Interviewer: The target is a C-type lectin domain-containing protein from Panagrolaimidae.

Target sequence: MQGNIVPNKCYKFVKDFQPYMTALKTCKSFHENATLLVIESAFENSEYSQDSDANFNSYWIGLNCINDPYKYTWLDGSPVNYTDWEIGNPNNIYNWYCAYLNTYMSNWWTWDCTVGQMYACQYYLY

Starting nanobody, numbered sequentially along the chain: QVQLVESGGGLVQPGRSLRLSCAASGYIFSRSTMAWYRQAPGKQRELVASIGSEGNTYYADSVKGRFTISRDNGKNTVYLQMNSLKPEDTAVYYCNVNGPRYWGQGTQVTVSS

The two are predicted to dock like this:
């Protein structure tokens, strides 16, 4: 899973099942600059969703509104300019503050941050 | 649309077992992550276990080793096998799925001498 999608960006689909915050901690254990996947363009979104390693699964990504339920932010501080929410998302009615990529639908959903799911990590090679 | 129907609850003595079922309809079950939650009186709804499309599982610490989540994609059903039940497991149990925003009516589990 080497990133020719964005220069110097590597990413990994992790099939272990973890709650959002534990998934983030696990990403950081792989590399000092690692975090959950950040998706900044339709091209990236399509490439991640079509990656055979994703296998049509859903993966926690680095977008959440944990700190402010009215403001979604990327964990790496990138501005949220591109989005690909499914109809009716984002939705935090049940405190569902964490976003995941549905690689079958190629779009984003929110769900309960405490649910174990697969997750996607990223880091940059420098 | 999506319907989630929980069943299998009941009144049991401590140490006994129950198996809960959640039948899903109107959704692509085989690609979903399914979760069991529970809500005790006066408490917030809490996650119990989740199971992914490839059979990956996660358990809350309070049930790990006693409860087993499983799924049958042919029947669009997820199960929760609850062994060694304790009074603290008394709650209404709900299933939920990643995707549609539905909760069922739940099924009551009461563990009492």
């Amino acid at each position: 899973m080497q990133g020719n999608i964005v220069p110097n960006k590597c990413y990994k689909f992790v099939k272990d099942f973890q709650p959002y915050m534990t998934a983030l901690k696990t990403c950081k254990s792989f590399h000092e600059n690692a975090t959950l996947l950040v998706i900044e363009s339709a091209f990236e979104n399509s490439e991640y969703s079509q990656d055979s390693d994703a296998n049509f699964n859903s993966y926690w990504i680095g977008l959440n509104c944990i700190n402010d339920p009215y403001k979604y932010t990327w964990l790496d501080g990138s501005p949220v300019n591109y989005t690909d929410w499914e109809i009716g998302n984002p939705n935090n009615i049940y405190n569902w503050y964490c976003a995941y990529l549905n690689t079958y639908m190629s779009n984003w959903w929110t769900w309960d941050c405490t649910v174990g799911q697969m997750y996607a990590c990223q880091y940059y090679l420098y | 649309q999506v319907q989630l129907v929980e069943s299998g609850g009941g009144l049991v003595q401590p140490g006994r077992s129950l198996r809960l079922s959640c039948a899903a309809s109107g959704y692509i079950f085989s690609r979903s992550t399914m979760a069991w939650y529970r809500q005790a009186p006066g408490k917030q709804r809490e996650l119990v276990a989740s199971i992914g499309s490839e059979g990956n599982t996660y358990y809350a610490d309070s049930v790990k080793g006693r409860f087993t989540i499983s799924r049958d994609n042919g029947k669009n059903t997820v199960y929760l096998q609850m062994n060694s039940l304790k009074p603290e497991d008394t709650a209404v149990y709900y299933c939920n799925v990643n995707g549609p925003r539905y909760w069922g009516q739940g099924t009551q589990v009461t563990v009492s001498s």

Designer: Every structure and outcome here is computed rather than measured, with each effect reflecting how a predicted interface scores.

Interviewer: What happens on changing the binder's threonine 33 to valine, in CDR1?

Designer: Thr33 rests against the target's Phe17 and Trp111. The variant scores above the starting design and becomes the current lead. Valine keeps both contacts, and having a methyl in place of a hydroxyl probably suits those aromatic rings. The gain comes even though binder Glu54 loses its salt bridge to target Lys15 and some packing.

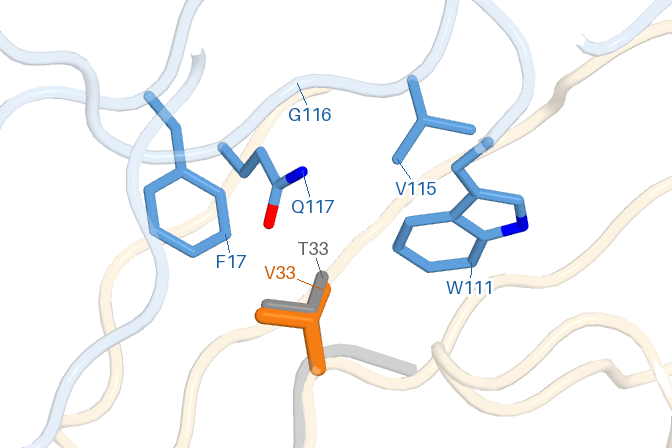
Threonine 33 to valine near target Phe17 and Trp111, with the old side chain gray, the new one orange and target residues blue. Here and below, any dashes link polar atoms that lie close in one sampled model; the discussion ignores those that don't recur across predictions.

Interviewer: How about serine 50 to asparagine with glutamate 54 to glycine, both in CDR2?

Designer: Ser50 hydrogen-bonds to the backbone of target Gly116, and Glu54 to target Asn55 and Asn57. This pair scores far below the current lead. Asn50 keeps the backbone bond and packs against target Val115 and Gly116, while Gly54 makes no lasting contact. Either the lost bonds or the added bulk could be responsible.

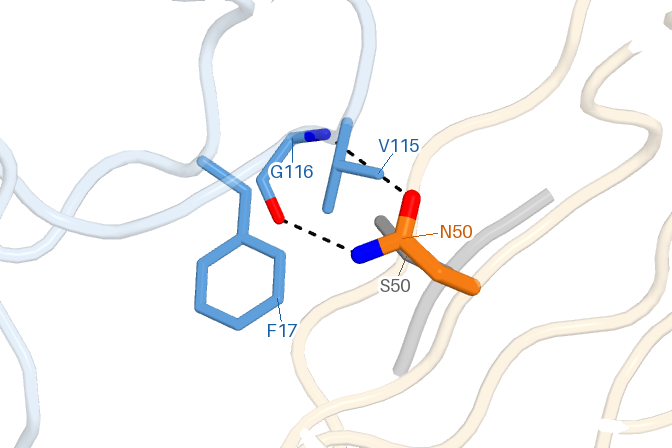
Serine 50 to asparagine, beside target Val115 and Gly116.

Interviewer: And glycine 52 to leucine in CDR2, with asparagine 96 to aspartate in CDR3?

Designer: Gly52 grazes target Phe17, while Asn96 lies against target Trp96 and hydrogen-bonds to Trp111. The variant scores far below the current lead. It has no reliable predicted pose, so contacts cannot tell us which mutation is at fault.

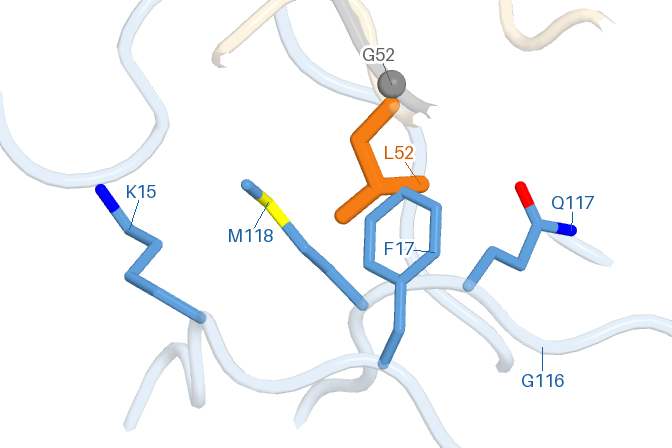
Glycine 52 to leucine near target Phe17, overlaid on the earlier design's pose.

Interviewer: What comes of serine 50 to phenylalanine plus threonine 57 to leucine?

Designer: In CDR2, Ser50 has its bond to target Gly116, and Thr57 only brushes target Phe17. Together the mutations score far below the current lead, and the binder cannot be placed with confidence. A ring may not fit where serine sits, though its effect is not isolated here.

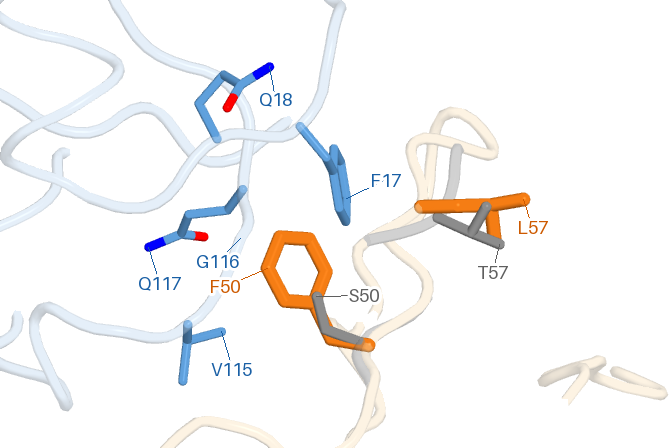
Serine 50 to phenylalanine and threonine 57 to leucine near target Phe17 and Gly116, overlaid on the earlier pose.

Interviewer: Take arginine 31 to lysine in CDR1, with arginine 101 to glycine in CDR3.

Designer: In the current lead, Arg31 leans on target Tyr104 and Arg101 scarcely reaches target Gly88. The variant scores above it, so both mutations carry forward. Lys31 packs against target Phe56 and Asn57, and Gly101 skims target Tyr94 and Trp96. Lysine may fit its new neighbors better, or shedding a long, little-used side chain may help; neither can take the credit alone.

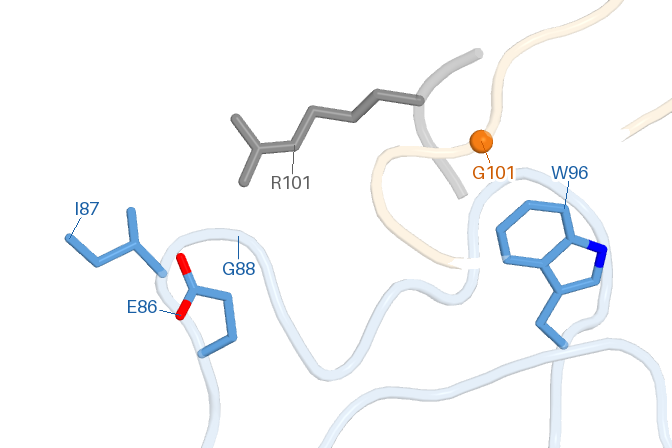
Arginine 101 to glycine, with target Gly88 and Trp96.

Interviewer: What about tyrosine 58 to valine in CDR2, alongside asparagine 96 to phenylalanine?

Designer: Tyr58 sits against target Pro19 and Gly116, and Asn96 hydrogen-bonds to target Trp111. The result scores far below the current lead. Phe96 packs against target Trp96 and Trp111 without that bond, and Val58 hardly reaches the target. Binder Tyr37 and Ser50 also lose their hydrogen bonds, so the new aromatic contact apparently cannot repay the losses.

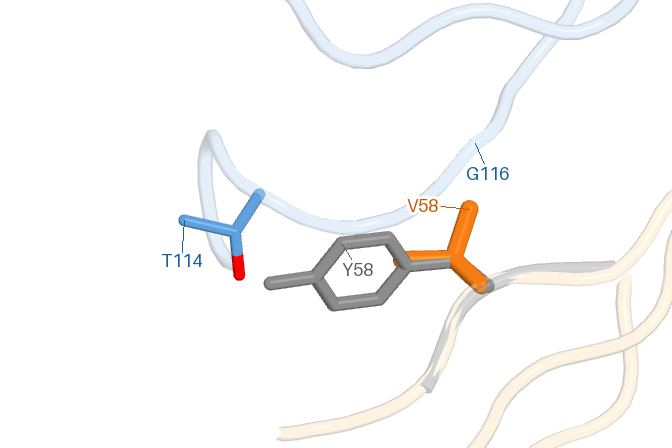
Tyrosine 58 to valine near target Thr114 and Gly116, with the old binder overlaid on the new pose.

Interviewer: How does asparagine 98 to glutamine fare, in CDR3?

Designer: Asn98 nestles against target Tyr100 and Trp111. Glutamine scores above it, making this variant the current lead. It keeps both contacts and hydrogen-bonds to target Gln117, a bond Asn98 has in the starting design but lacks in the previous lead. The extra methylene probably brings the amide within easier reach.

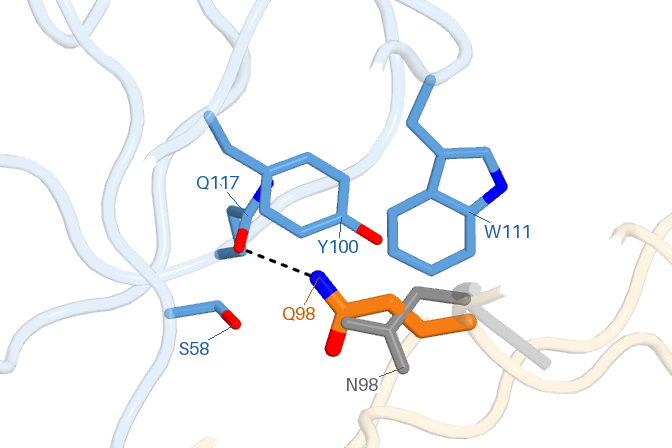
Asparagine 98 to glutamine, among target Tyr100, Trp111 and Gln117.

Interviewer: And lysine 31 to leucine?

Designer: Lys31 now packs against target Phe56. With leucine, the design scores below the current lead. Leu31 settles on target Tyr104 instead, and binder Phe29 loses its contact with that ring. The two binder residues may be competing for one surface.

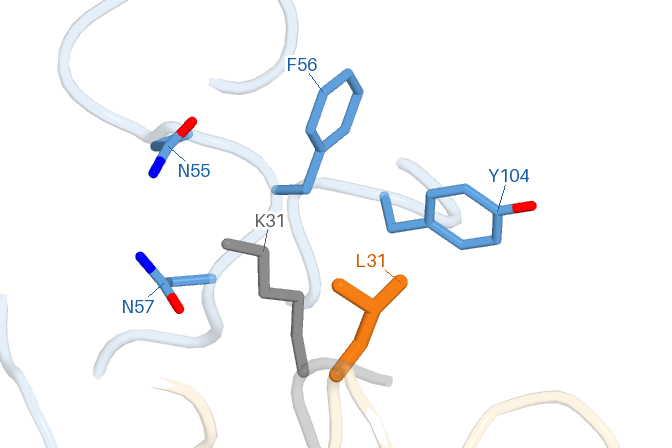
Lysine 31 to leucine, with target Phe56 and Tyr104.

Interviewer: What does glycine 99 to leucine do in CDR3?

Designer: Gly99 lightly touches target Trp96, Tyr100 and Trp109. This variant scores far below the current lead. Leucine gains packing against Trp109, while binder Phe29 comes away from target Tyr104. The loop may need glycine's small size or backbone freedom more than another hydrophobic contact.

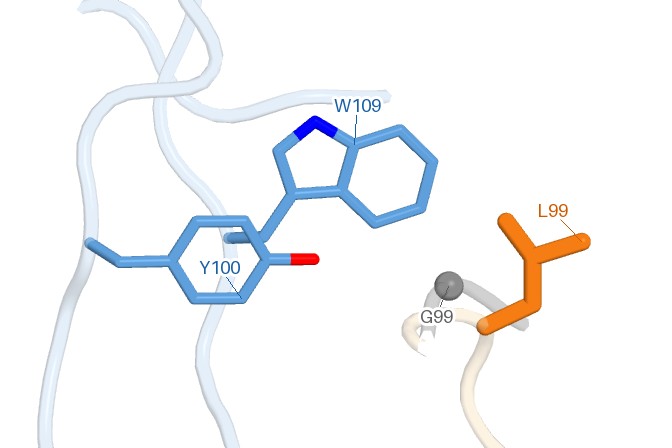
Glycine 99 to leucine, beside target Tyr100 and Trp109.

Interviewer: And glycine 99 to methionine?

Designer: It replaces the same glycine, with its glancing aromatic contacts. Methionine scores below the current lead, though by less than leucine. It too packs against target Trp109. Its flexible, unbranched chain may be easier to accommodate, but glycine stays.

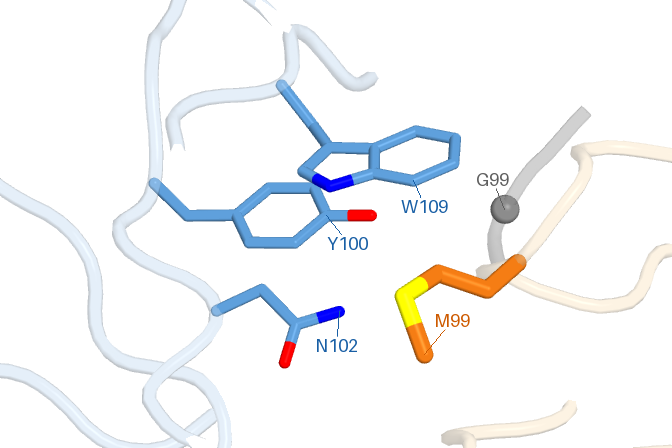
Glycine 99 to methionine, near target Tyr100, Asn102 and Trp109.

Interviewer: What about isoleucine 51 to leucine, in CDR2?

Designer: Ile51 makes only marginal contact with target Phe17. The variant scores about level with the current lead and is not kept. Leucine is just as peripheral, which probably explains why a swap between similar hydrophobic residues matters little.

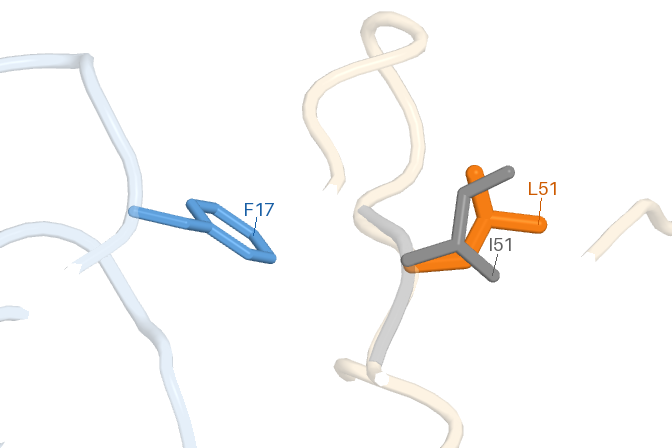
Isoleucine 51 to leucine, with target Phe17.

Interviewer: Suppose lysine 31 to arginine comes with serine 50 to phenylalanine.

Designer: Lys31 contacts target Phe56, and Ser50 bonds to the backbone of target Gly116. That combination scores far below the current lead and yields no trustworthy pose. Phe50 is the likelier cause, since earlier leads accommodate Arg31, but again it is not tested alone.

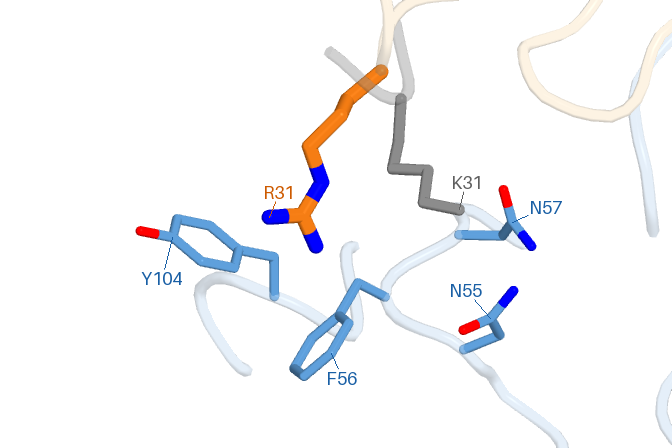
Lysine 31 to arginine near target Phe56 and Tyr104, overlaid on the earlier pose.

Interviewer: How do valine 97 to isoleucine and glutamine 98 to tyrosine do together?

Designer: In CDR3, Val97 just grazes target Trp111, while Gln98 packs against target Tyr100 and Trp111 and bonds to Gln117. They score far below the current lead. No dependable pose emerges, so it is only a guess that tyrosine is too bulky for the amide's place.

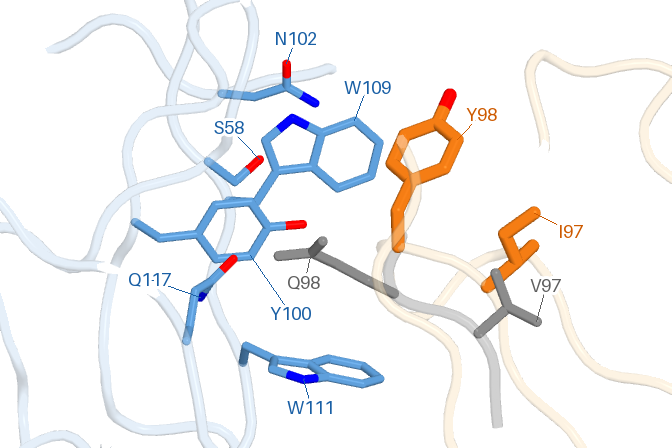
Valine 97 to isoleucine and glutamine 98 to tyrosine, near target Tyr100, Trp111 and Gln117.

Interviewer: What of tyrosine 58 to serine?

Designer: The tyrosine covers target Pro19 and Gly116. Serine scores far below it. Ser58 holds no stable contact, binder Ser50 loses its bond to target Gly116, and binder Tyr37 loses packing against target Asp112. The Ser50 bond also disappears in the Val58 variant, suggesting that the ring supports neighboring contacts as well as its own.

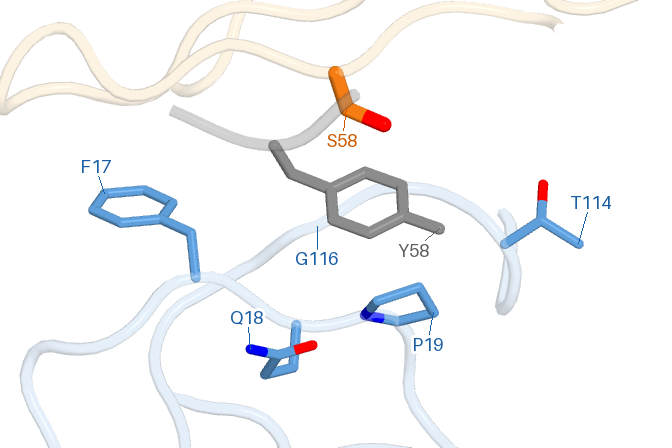
Tyrosine 58 to serine, with target Pro19 and Gly116.

Interviewer: And phenylalanine 29 to tryptophan, in CDR1?

Designer: Phe29 lies against target Tyr104. The variant scores much the same as the current lead, which stays in place. Tryptophan spreads across target Phe56, Ser58, Asn102 and Tyr104. The contacts do not explain why that wider reach brings no gain.

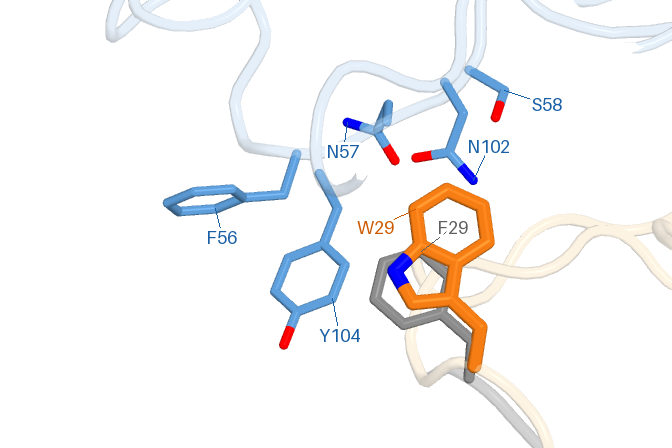
Phenylalanine 29 to tryptophan, among target Phe56, Ser58, Asn102 and Tyr104.

Interviewer: What happens with serine 50 to glycine?

Designer: Ser50 supplies the hydrogen bond to target Gly116. On its own, this mutation scores far below the current lead, leaving the binder's placement uncertain. Since the asparagine and phenylalanine variants also fare badly, the position seems to need a side chain that is both small and able to hydrogen-bond.

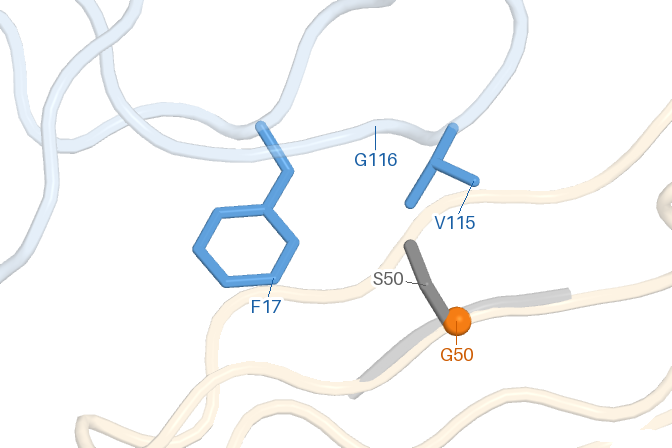
Serine 50 to glycine near target Val115 and Gly116, overlaid on the earlier pose.

Interviewer: How about glutamine 98 to phenylalanine?

Designer: Gln98 touches target Tyr100 and Trp111 and bonds to Gln117. Phenylalanine scores far below it, with no convincing pose. This echoes the tyrosine variant, now without a second mutation. Despite its aromatic neighbors, the position probably suits a slim amide better than a ring.

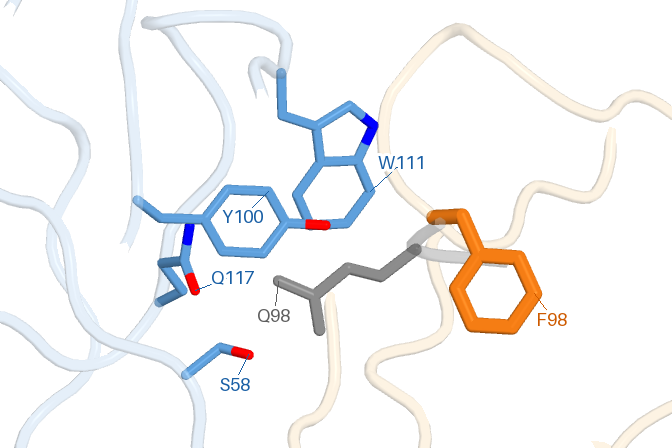
Glutamine 98 to phenylalanine near target Tyr100, Trp111 and Gln117, overlaid on the earlier pose.

Interviewer: And lysine 31 to histidine?

Designer: Lys31 rests on target Phe56. Histidine scores on a par with it, so lysine is retained. His31 keeps the Phe56 contact that leucine gives up, hinting that where this side chain settles matters more than a full positive charge.

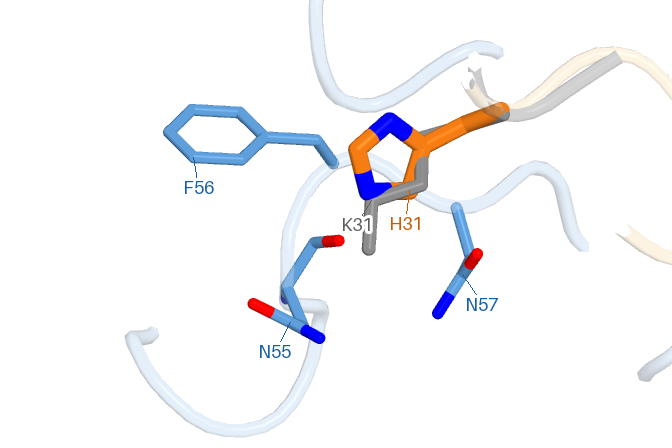
Lysine 31 to histidine, beside target Asn55, Phe56 and Asn57.

Interviewer: Which design comes out best overall?

Designer: The one combining arginine 31 to lysine, threonine 33 to valine, asparagine 98 to glutamine and arginine 101 to glycine. It scores far above the start, and its interface is predicted with confidence.

Final sequence: QVQLVESGGGLVQPGRSLRLSCAASGYIFSKSVMAWYRQAPGKQRELVASIGSEGNTYYADSVKGRFTISRDNGKNTVYLQMNSLKPEDTAVYYCNVQGPGYWGQGTQVTVSS

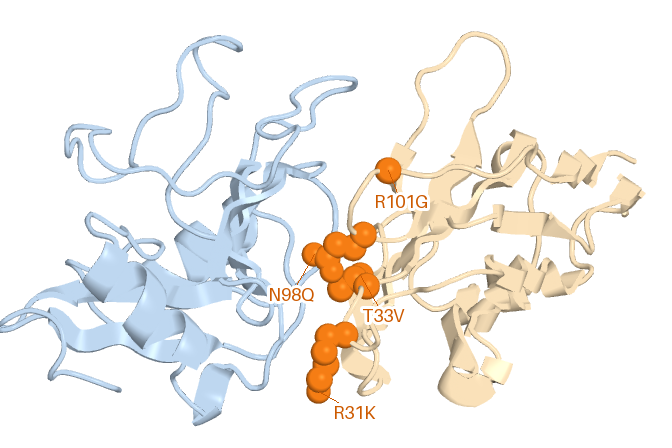
The whole final complex, with the target pale blue, the binder pale orange and side chains that differ from the start as orange spheres.

Interviewer: So what does this target want from a binder?

Designer: The predictions favor modest side chains against the target's aromatic rings. On the binder, that means a small hydrophobic valine at 33 against target Phe17 and Trp111, and glutamine at 98 to pack against target Tyr100 and Trp111 while reaching Gln117. Around target Gly116, they favor serine at 50 for the backbone hydrogen bond and the large ring of Tyr58 beside it.

The best design also keeps hydrogen bonds from binder Tyr37, Glu54, Asn56 and Asn96 to target Asp112, Asn55, the Lys15 backbone and Trp111, respectively, though no variant isolates their value. There is more freedom in CDR1, where lysine or histidine at 31 meets target Phe56, and phenylalanine or tryptophan at 29 meets target Tyr104.

The predictions argue against replacing binder Ser50, shrinking Tyr58, placing leucine at 31, putting a ring at 98 or adding bulk at Gly99. Extra packing alone is no guarantee of a better score.